Substitutions in a minibinder against TsaE

The target is the tRNA threonylcarbamoyladenosine biosynthesis protein TsaE from Sulfurihydrogenibium: MGRIIIKNLEELDKLTKEIAKNLKGNEIILLEGDLGAGKTTFTKYLLKNLGVDEDVTSPTFTVMNQYESPNFDIYHIDMYRVNDIDISDLIGNGLIIIEWPKIEIRCDDCKVIKIKIEPLEDDSRIFEINQ

The starting binder is: RPPPEAEFRFGEDVLVRVKHVRELPGGVSVYDFWIRIRFRGRSRLFLVYADVPNAVVEETAREFAAELRRQLAQ

Predicted starting complex, target first:
């Protein structure tokens, strides 16, 4: 995907719909960006477009929340307050989305997708998507 | 010396698997709480990472699960 400017939530919905179409359920998405950059909002839209039919909220005191979708399980992990977590049992068993990634990721049969979100002055965001 | 793994069931709908991660001073350790809650016909999995006195791990697991059930009902 490369670099793309997202100006509003309608454009975010379109971006996440396109990403959702290509996910197979064994990917690891690493979300990078400063506080308030839009990581959780991106996750909410992506999960909606993957068919998650419940409210998606940021974890409050949890490190990880699991969601069901029609095609695969989804694990939403927020490492803001922790430096280490053992997710070895999850790798290859669903889509893993990590906000504030702080761990080394190794997977033999999966794709790691790095997404960096940077705010602009006018409430737009730059998304850098590297596979 | 806390056990490396423990499992607690709270009623029919809650299963908590607790893994010891690291010992801390003062009878406290870091634990992973893998909490599975059956809610409205679905099974939801949560992870809580916490420093907990070794003597109250089961009580803490119960408290975490109760709070998560409350949030799911919201």
């Amino acid at each position: 995907m490369g670099r793309i400017i997202i100006k509003n939530l309608e454009e975010l919905d379109k971006l996440t719909k396109e990403i959702a179409k290509n996910l197979k359920g064994n990917e690891i998405i690493l979300l990078e960006g400063d506080l308030g950059a839009g990581k959780t909002t991106f996750t909410k839209y992506l999960l909606k477009n993957l068919g998650v039919d419940e409210d998606v909220t940021s974890p409050t005191f949890t490190v990880m929340n699991q969601y069901e979708s029609p095609n695969f399980d989804i694990y939403h992990i927020d490492m803001y307050r922790v430096n280490d977590i053992d997710i070895s049992d999850l790798i290859g068993n669903g889509l893993i989305i990590i906000e504030w990634p702080k761990i080394e990721i190794r997977c033999d049969d999966c794709k790691v997708i790095k997404i960096k979100i940077e705010p602009l002055e006018d409430d737009s965001r730059i998304f850098e998507i590297n596979q | 010396r806390p056990p490396p793994e423990a499992e607690f069931r709270f009623g029919e709908d809650v299963l908590v698997r607790v893994k010891h991660v690291r010992e801390l001073p003062g009878g406290v350790s870091v634990y992973d709480f893998w909490i599975r809650i059956r809610f409205r016909g679905r099974s939801r999995l949560f992870l809580v990472y916490a420093d907990v006195p070794n003597a109250v791990v089961e009580e803490t697991a119960r408290e975490f699960a109760a709070e998560l059930r409350r949030q799911l009902a919201q």

Every structure and outcome here is a computed prediction, and none has been tested experimentally.

The first candidate is R42Y/V48R. On the binder's fourth strand, R42 forms a salt bridge with target D53, and V48 packs against target F61 and T62. The pair is predicted to destabilize the complex severely. No reliable pose emerges, and the lost salt bridge cannot be separated from the charge placed beside an aromatic ring.

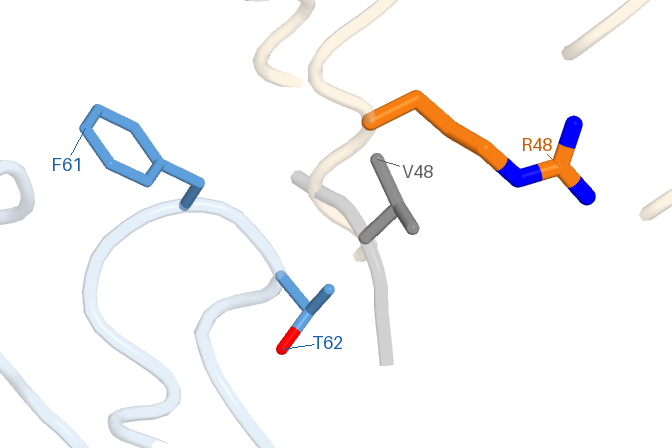
V48R beside target F61 and T62, with the old side chain gray, the new one orange and target residues blue. The close-ups each come from a single predicted structure, whose polar contacts are dashed; some don't hold up in repeat predictions, and the text doesn't count them.

Next is L47N. Binder L47 pairs its backbone with target V63 and M64 and packs against both, as well as I85. The candidate is predicted to bind far worse, with no dependable placement on the target. A polar amide probably suits this hydrophobic patch poorly.

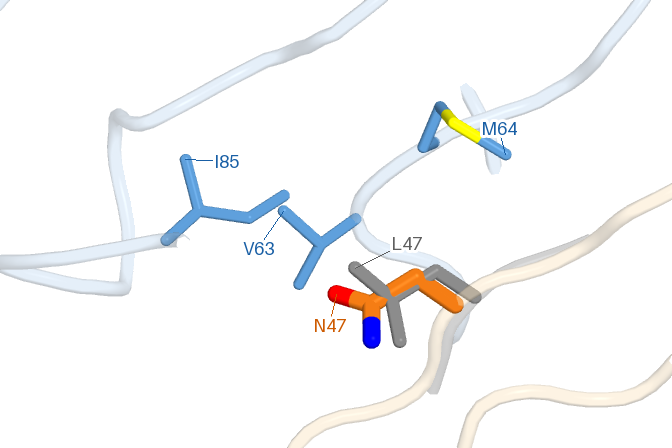
L47N with target V63, M64 and I85.

L47M replaces the same leucine, in the same patch, with methionine. This is a better predicted binder and becomes the current lead. M47 keeps the backbone pairing and packs on target V63 and I85, while binder W34 now also reaches I85. A flexible, unbranched side chain may fit more easily here while staying hydrophobic.

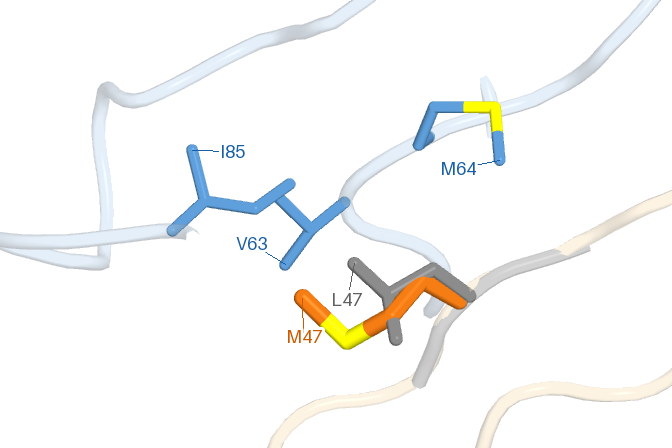
L47M with target V63, M64 and I85.

F46L/F64W alters two binder aromatics: F46 on the fourth strand, which rests on target T62 and N65, and F64 in the helix, which touches target F61. Predicted binding is much worse. The complex has no trustworthy pose, so the smaller strand residue, the larger helix residue or both could be responsible.

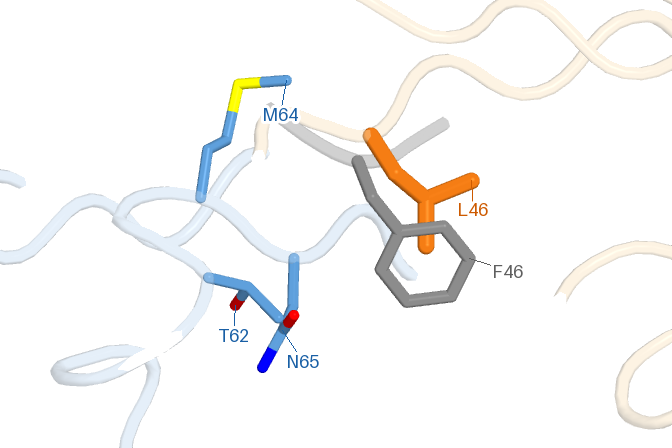
F46L with target T62, M64 and N65.

V48R now appears alone, replacing the binder valine that contacts target F61 and T62. It is predicted to destabilize the complex greatly, again leaving no reliable pose. This substitution is therefore sufficient for a large loss, probably because a long, charged side chain cannot fit where valine packs.

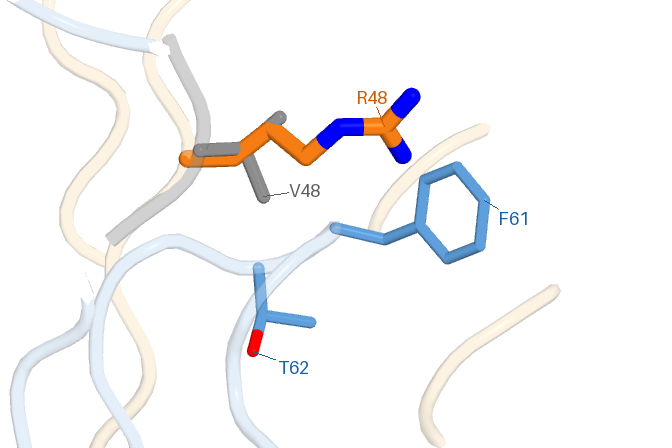
V48R with target F61 and T62.

F46Q puts an amide in place of the binder ring lying on target T62 and N65. The result is a poorer predicted binder. Q46 still touches T62 and hydrogen bonds to N65, and binder Y49 gains a backbone bond to target F61. However, binder R42, V48 and F64 lose contacts with target D53, T62 and F61, respectively, suggesting that the ring helps seat its neighbors.

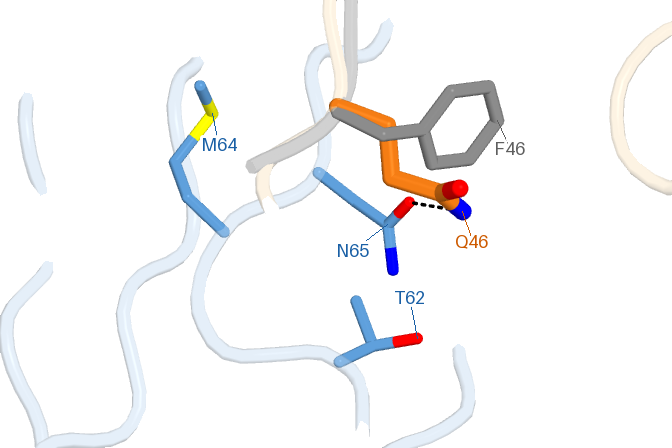
F46Q with target T62, M64 and N65.

Farther along the strand, Y49R replaces a binder tyrosine that packs on target V82. The candidate is predicted to bind better and takes over as the current lead. R49 retains the V82 contact and adds a salt bridge and a hydrogen bond to the side chain and backbone of target D84. Its length and charge appear well matched to this acidic loop.

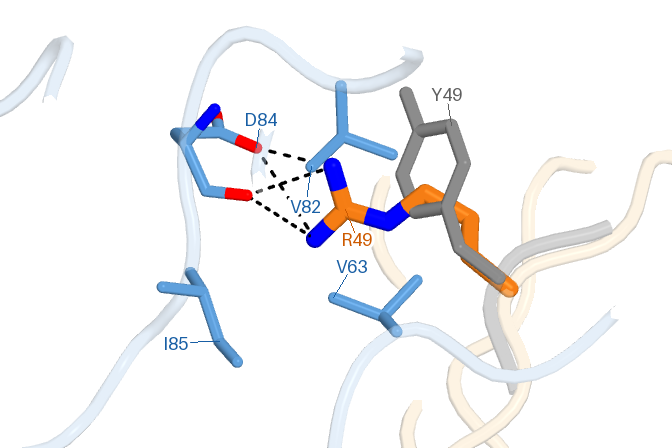
Y49R with target V63, V82, D84 and I85.

F46D introduces a negative charge where the binder phenylalanine meets target T62 and N65. A large destabilization is predicted. D46 hydrogen bonds to target N65 and the Q66 backbone but leaves T62, while binder R42, R44 and M47 each lose a contact. As with glutamine, polar bonds seem a poor exchange for the ring's packing.

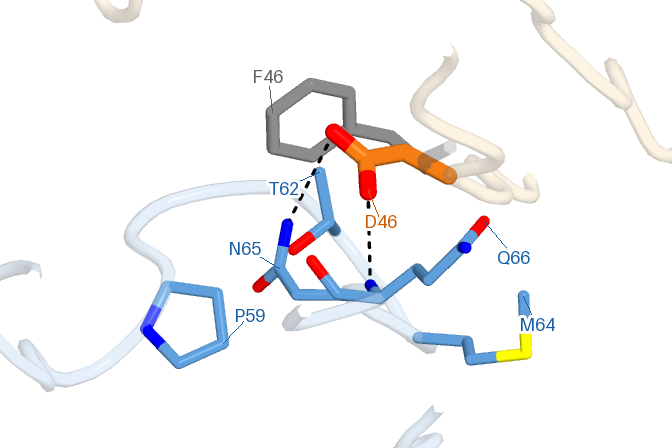
F46D with target P59, T62, M64, N65 and Q66.

On the binder's third strand, W34N replaces a tryptophan that lies against target M64. This candidate is predicted to bind worse. N34 makes no lasting contact, and binder R49 slips off target V82. Asparagine is probably too short and polar to cover the methionine.

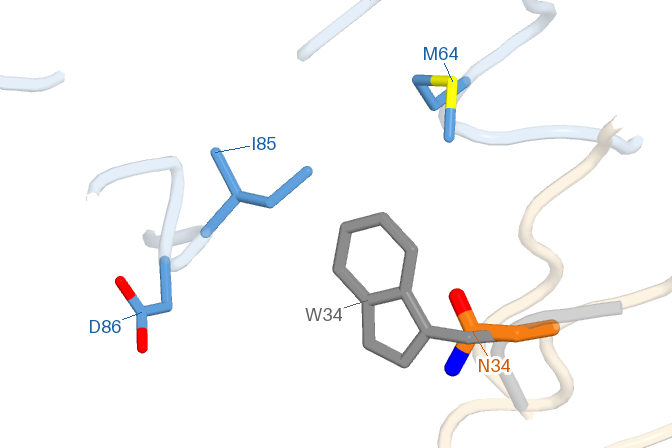
W34N with target M64, I85 and D86.

L68F enlarges a binder helix residue that packs on target F61. It yields a far poorer predicted binder. F68 contacts target T62 instead, and binder V48 loses its own contact with T62. The rigid ring may crowd a space that leucine shares comfortably with the valine.

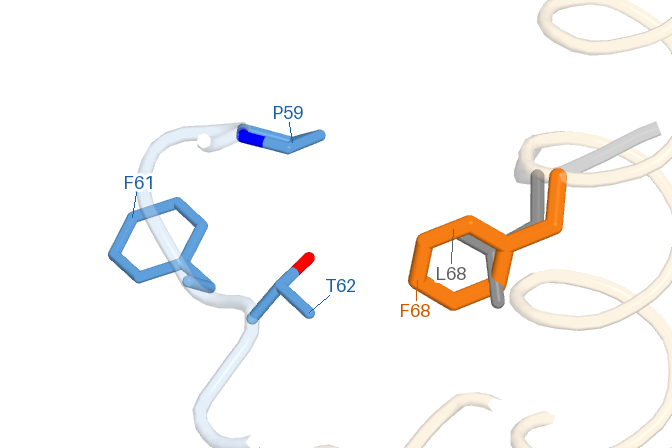
L68F with target P59, F61 and T62.

L45A/F46L shrinks two adjacent binder residues. L45 packs on target M64 and Q66 and bonds to Q66 through its backbone, while F46 covers target T62 and N65. Together they are predicted to destabilize the complex strongly. A45 preserves the Q66 bonds, but L46 only grazes the target, and binder V48 and F64 lose their packing around target F61. This hints at position 46, though neither substitution is isolated.

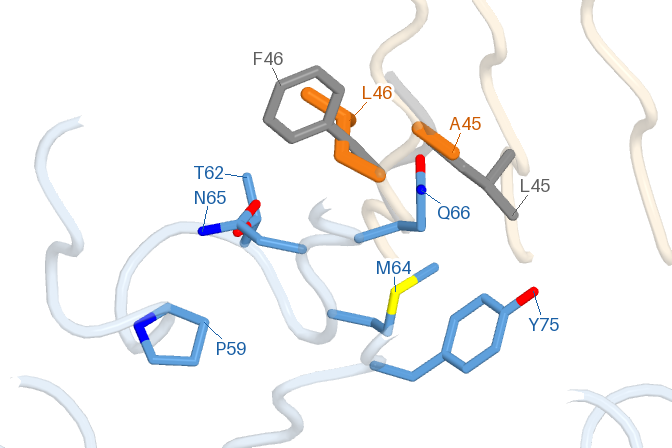
L45A/F46L with nearby target residues, including T62, M64, N65 and Q66.

L45A/V56T pairs the same trimming of the leucine on target M64 and Q66 with a change at a binder loop valine that has no steady target contact. The pair is predicted to stabilize the complex, and both substitutions enter the current lead. A45 keeps the Q66 contacts, T56 stays off the interface, and binder S43 gains a backbone hydrogen bond to target E68. Alanine may let the strands settle closer, but credit cannot be divided. Its tolerance here further implicates F46L in the previous candidate.

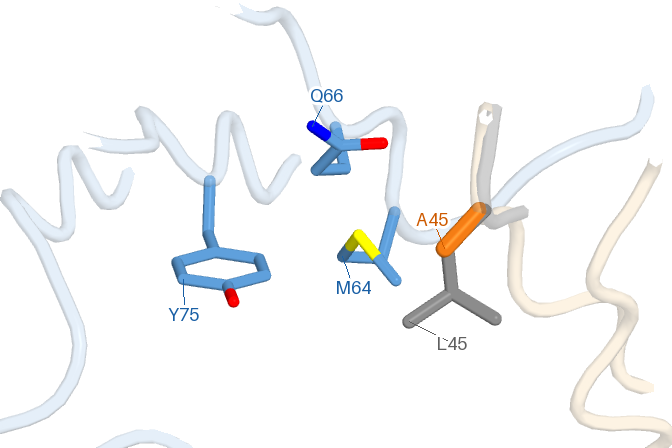
L45A with target M64, Q66 and Y75.

R44Y replaces a binder arginine that forms a salt bridge with target E54, packs on Y67 and bonds to the Q66 backbone. The candidate is predicted to bind much worse. Y44 merely brushes E54. Binder S43 and A45 each lose a hydrogen bond, and binder Q71 leaves target P59. The arginine's charge and reach likely anchor this end of the strand.

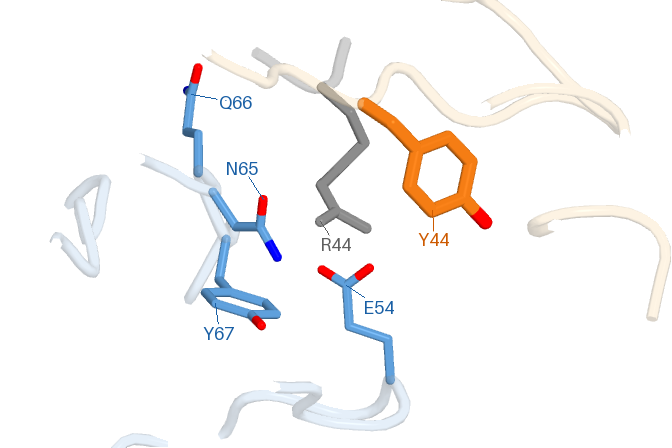
R44Y with target E54, N65, Q66 and Y67.

M47L/R49Y restores two starting residues. Binder M47 packs on target V63, M64 and I85, and R49 engages target D84. This is a much poorer predicted binder than the current lead. L47 makes the same contacts as methionine, and Y49 packs on target V63 and V82, but the D84 bonds disappear. So do the contacts of binder W34 with target I85 and binder S43 with target E68. The loss agrees with the earlier gains from each substitution separately.

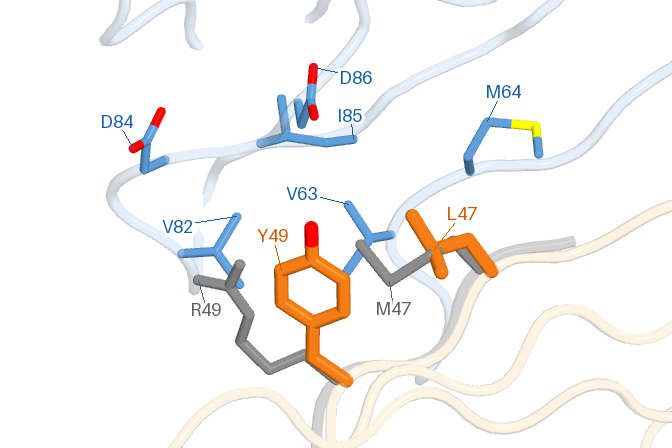
M47L/R49Y with target V63, M64, V82, D84, I85 and D86.

A45H places a ring at the binder alanine that contacts target Q66. The complex is predicted to be greatly destabilized. H45 adds a hydrogen bond to Q66, yet binder W34, S43 and L68 lose contacts with target I85, E68 and P59, respectively. The rigid side chain may shift the binder enough to outweigh its local gain.

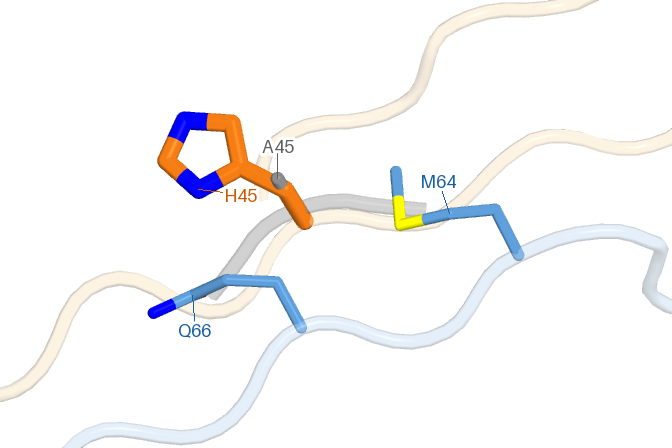
A45H with target M64 and Q66.

A45Y/F46L enlarges the binder residue against target Q66 and reduces the one against target T62 and N65. Predicted binding is again far worse. Y45 reaches target M64, and L46 touches P59 and T62 but not N65. Binder S43 loses its bond to target E68, and binder M47 stops packing on M64. Either the added bulk or the missing phenylalanine could explain this.

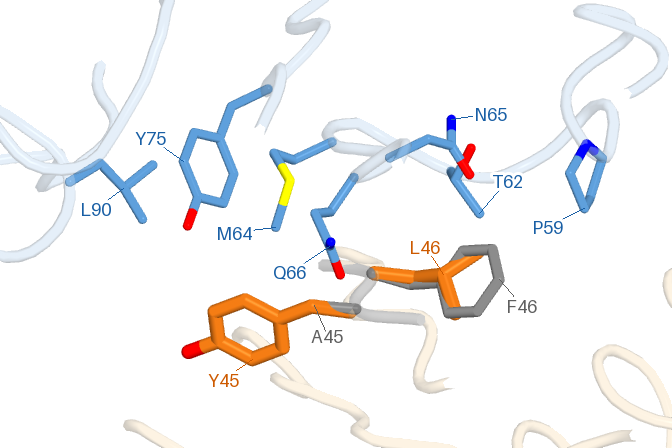
A45Y/F46L with nearby target residues, including P59, T62, M64, N65 and Q66.

E67G removes the side chain of a binder helix residue that packs on target F61. The candidate is predicted to bind worse. It adopts a different pose, with the G67 backbone bonded to target Q66. Lost packing or glycine's tendency to weaken helices may contribute, but the rearrangement prevents a simple local explanation.

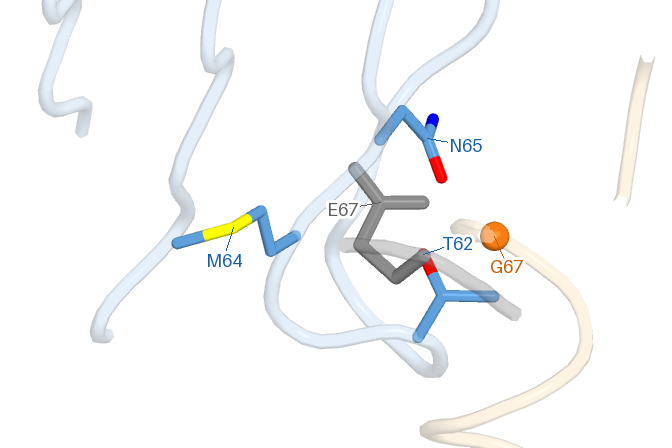
E67G with target T62, M64 and N65, the old binder overlaid on the new pose.

The best design carries L45A/L47M/Y49R/V56T. It has a confidently modelled interface and is predicted to bind far better than the starting binder: RPPPEAEFRFGEDVLVRVKHVRELPGGVSVYDFWIRIRFRGRSRAFMVRADVPNATVEETAREFAAELRRQLAQ

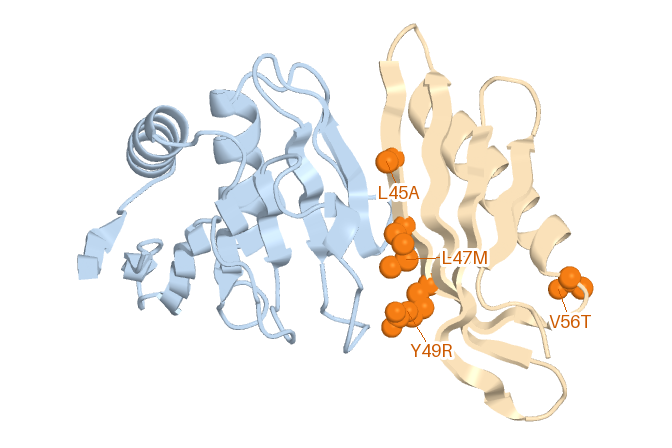
The final complex, with the target pale blue, the binder pale orange and side chains that differ from the start as orange spheres.

The predictions favor a binder strand that pairs with target V63, M64 and Q66, with arginine near each end: binder R44 for target E54 and R49 for target D84. Binder R42 also bridges to target D53 and E54, though its contribution is never isolated. Between the arginines, the preferred binder residues are phenylalanine at 46 against target T62 and N65, flexible methionine at 47 against V63 and I85, and compact valine at 48 against F61. Alanine is accommodated at 45. Around the strand, the favored design keeps binder W34 over target M64 and I85, and binder F64, E67 and L68 around target F61.

The predictions disfavor polar or charged replacements at binder positions 34, 46, 47 and 48, rings at 44, 45 and 68, and glycine at 67. An extra hydrogen bond does not appear to help when it costs the surrounding packing.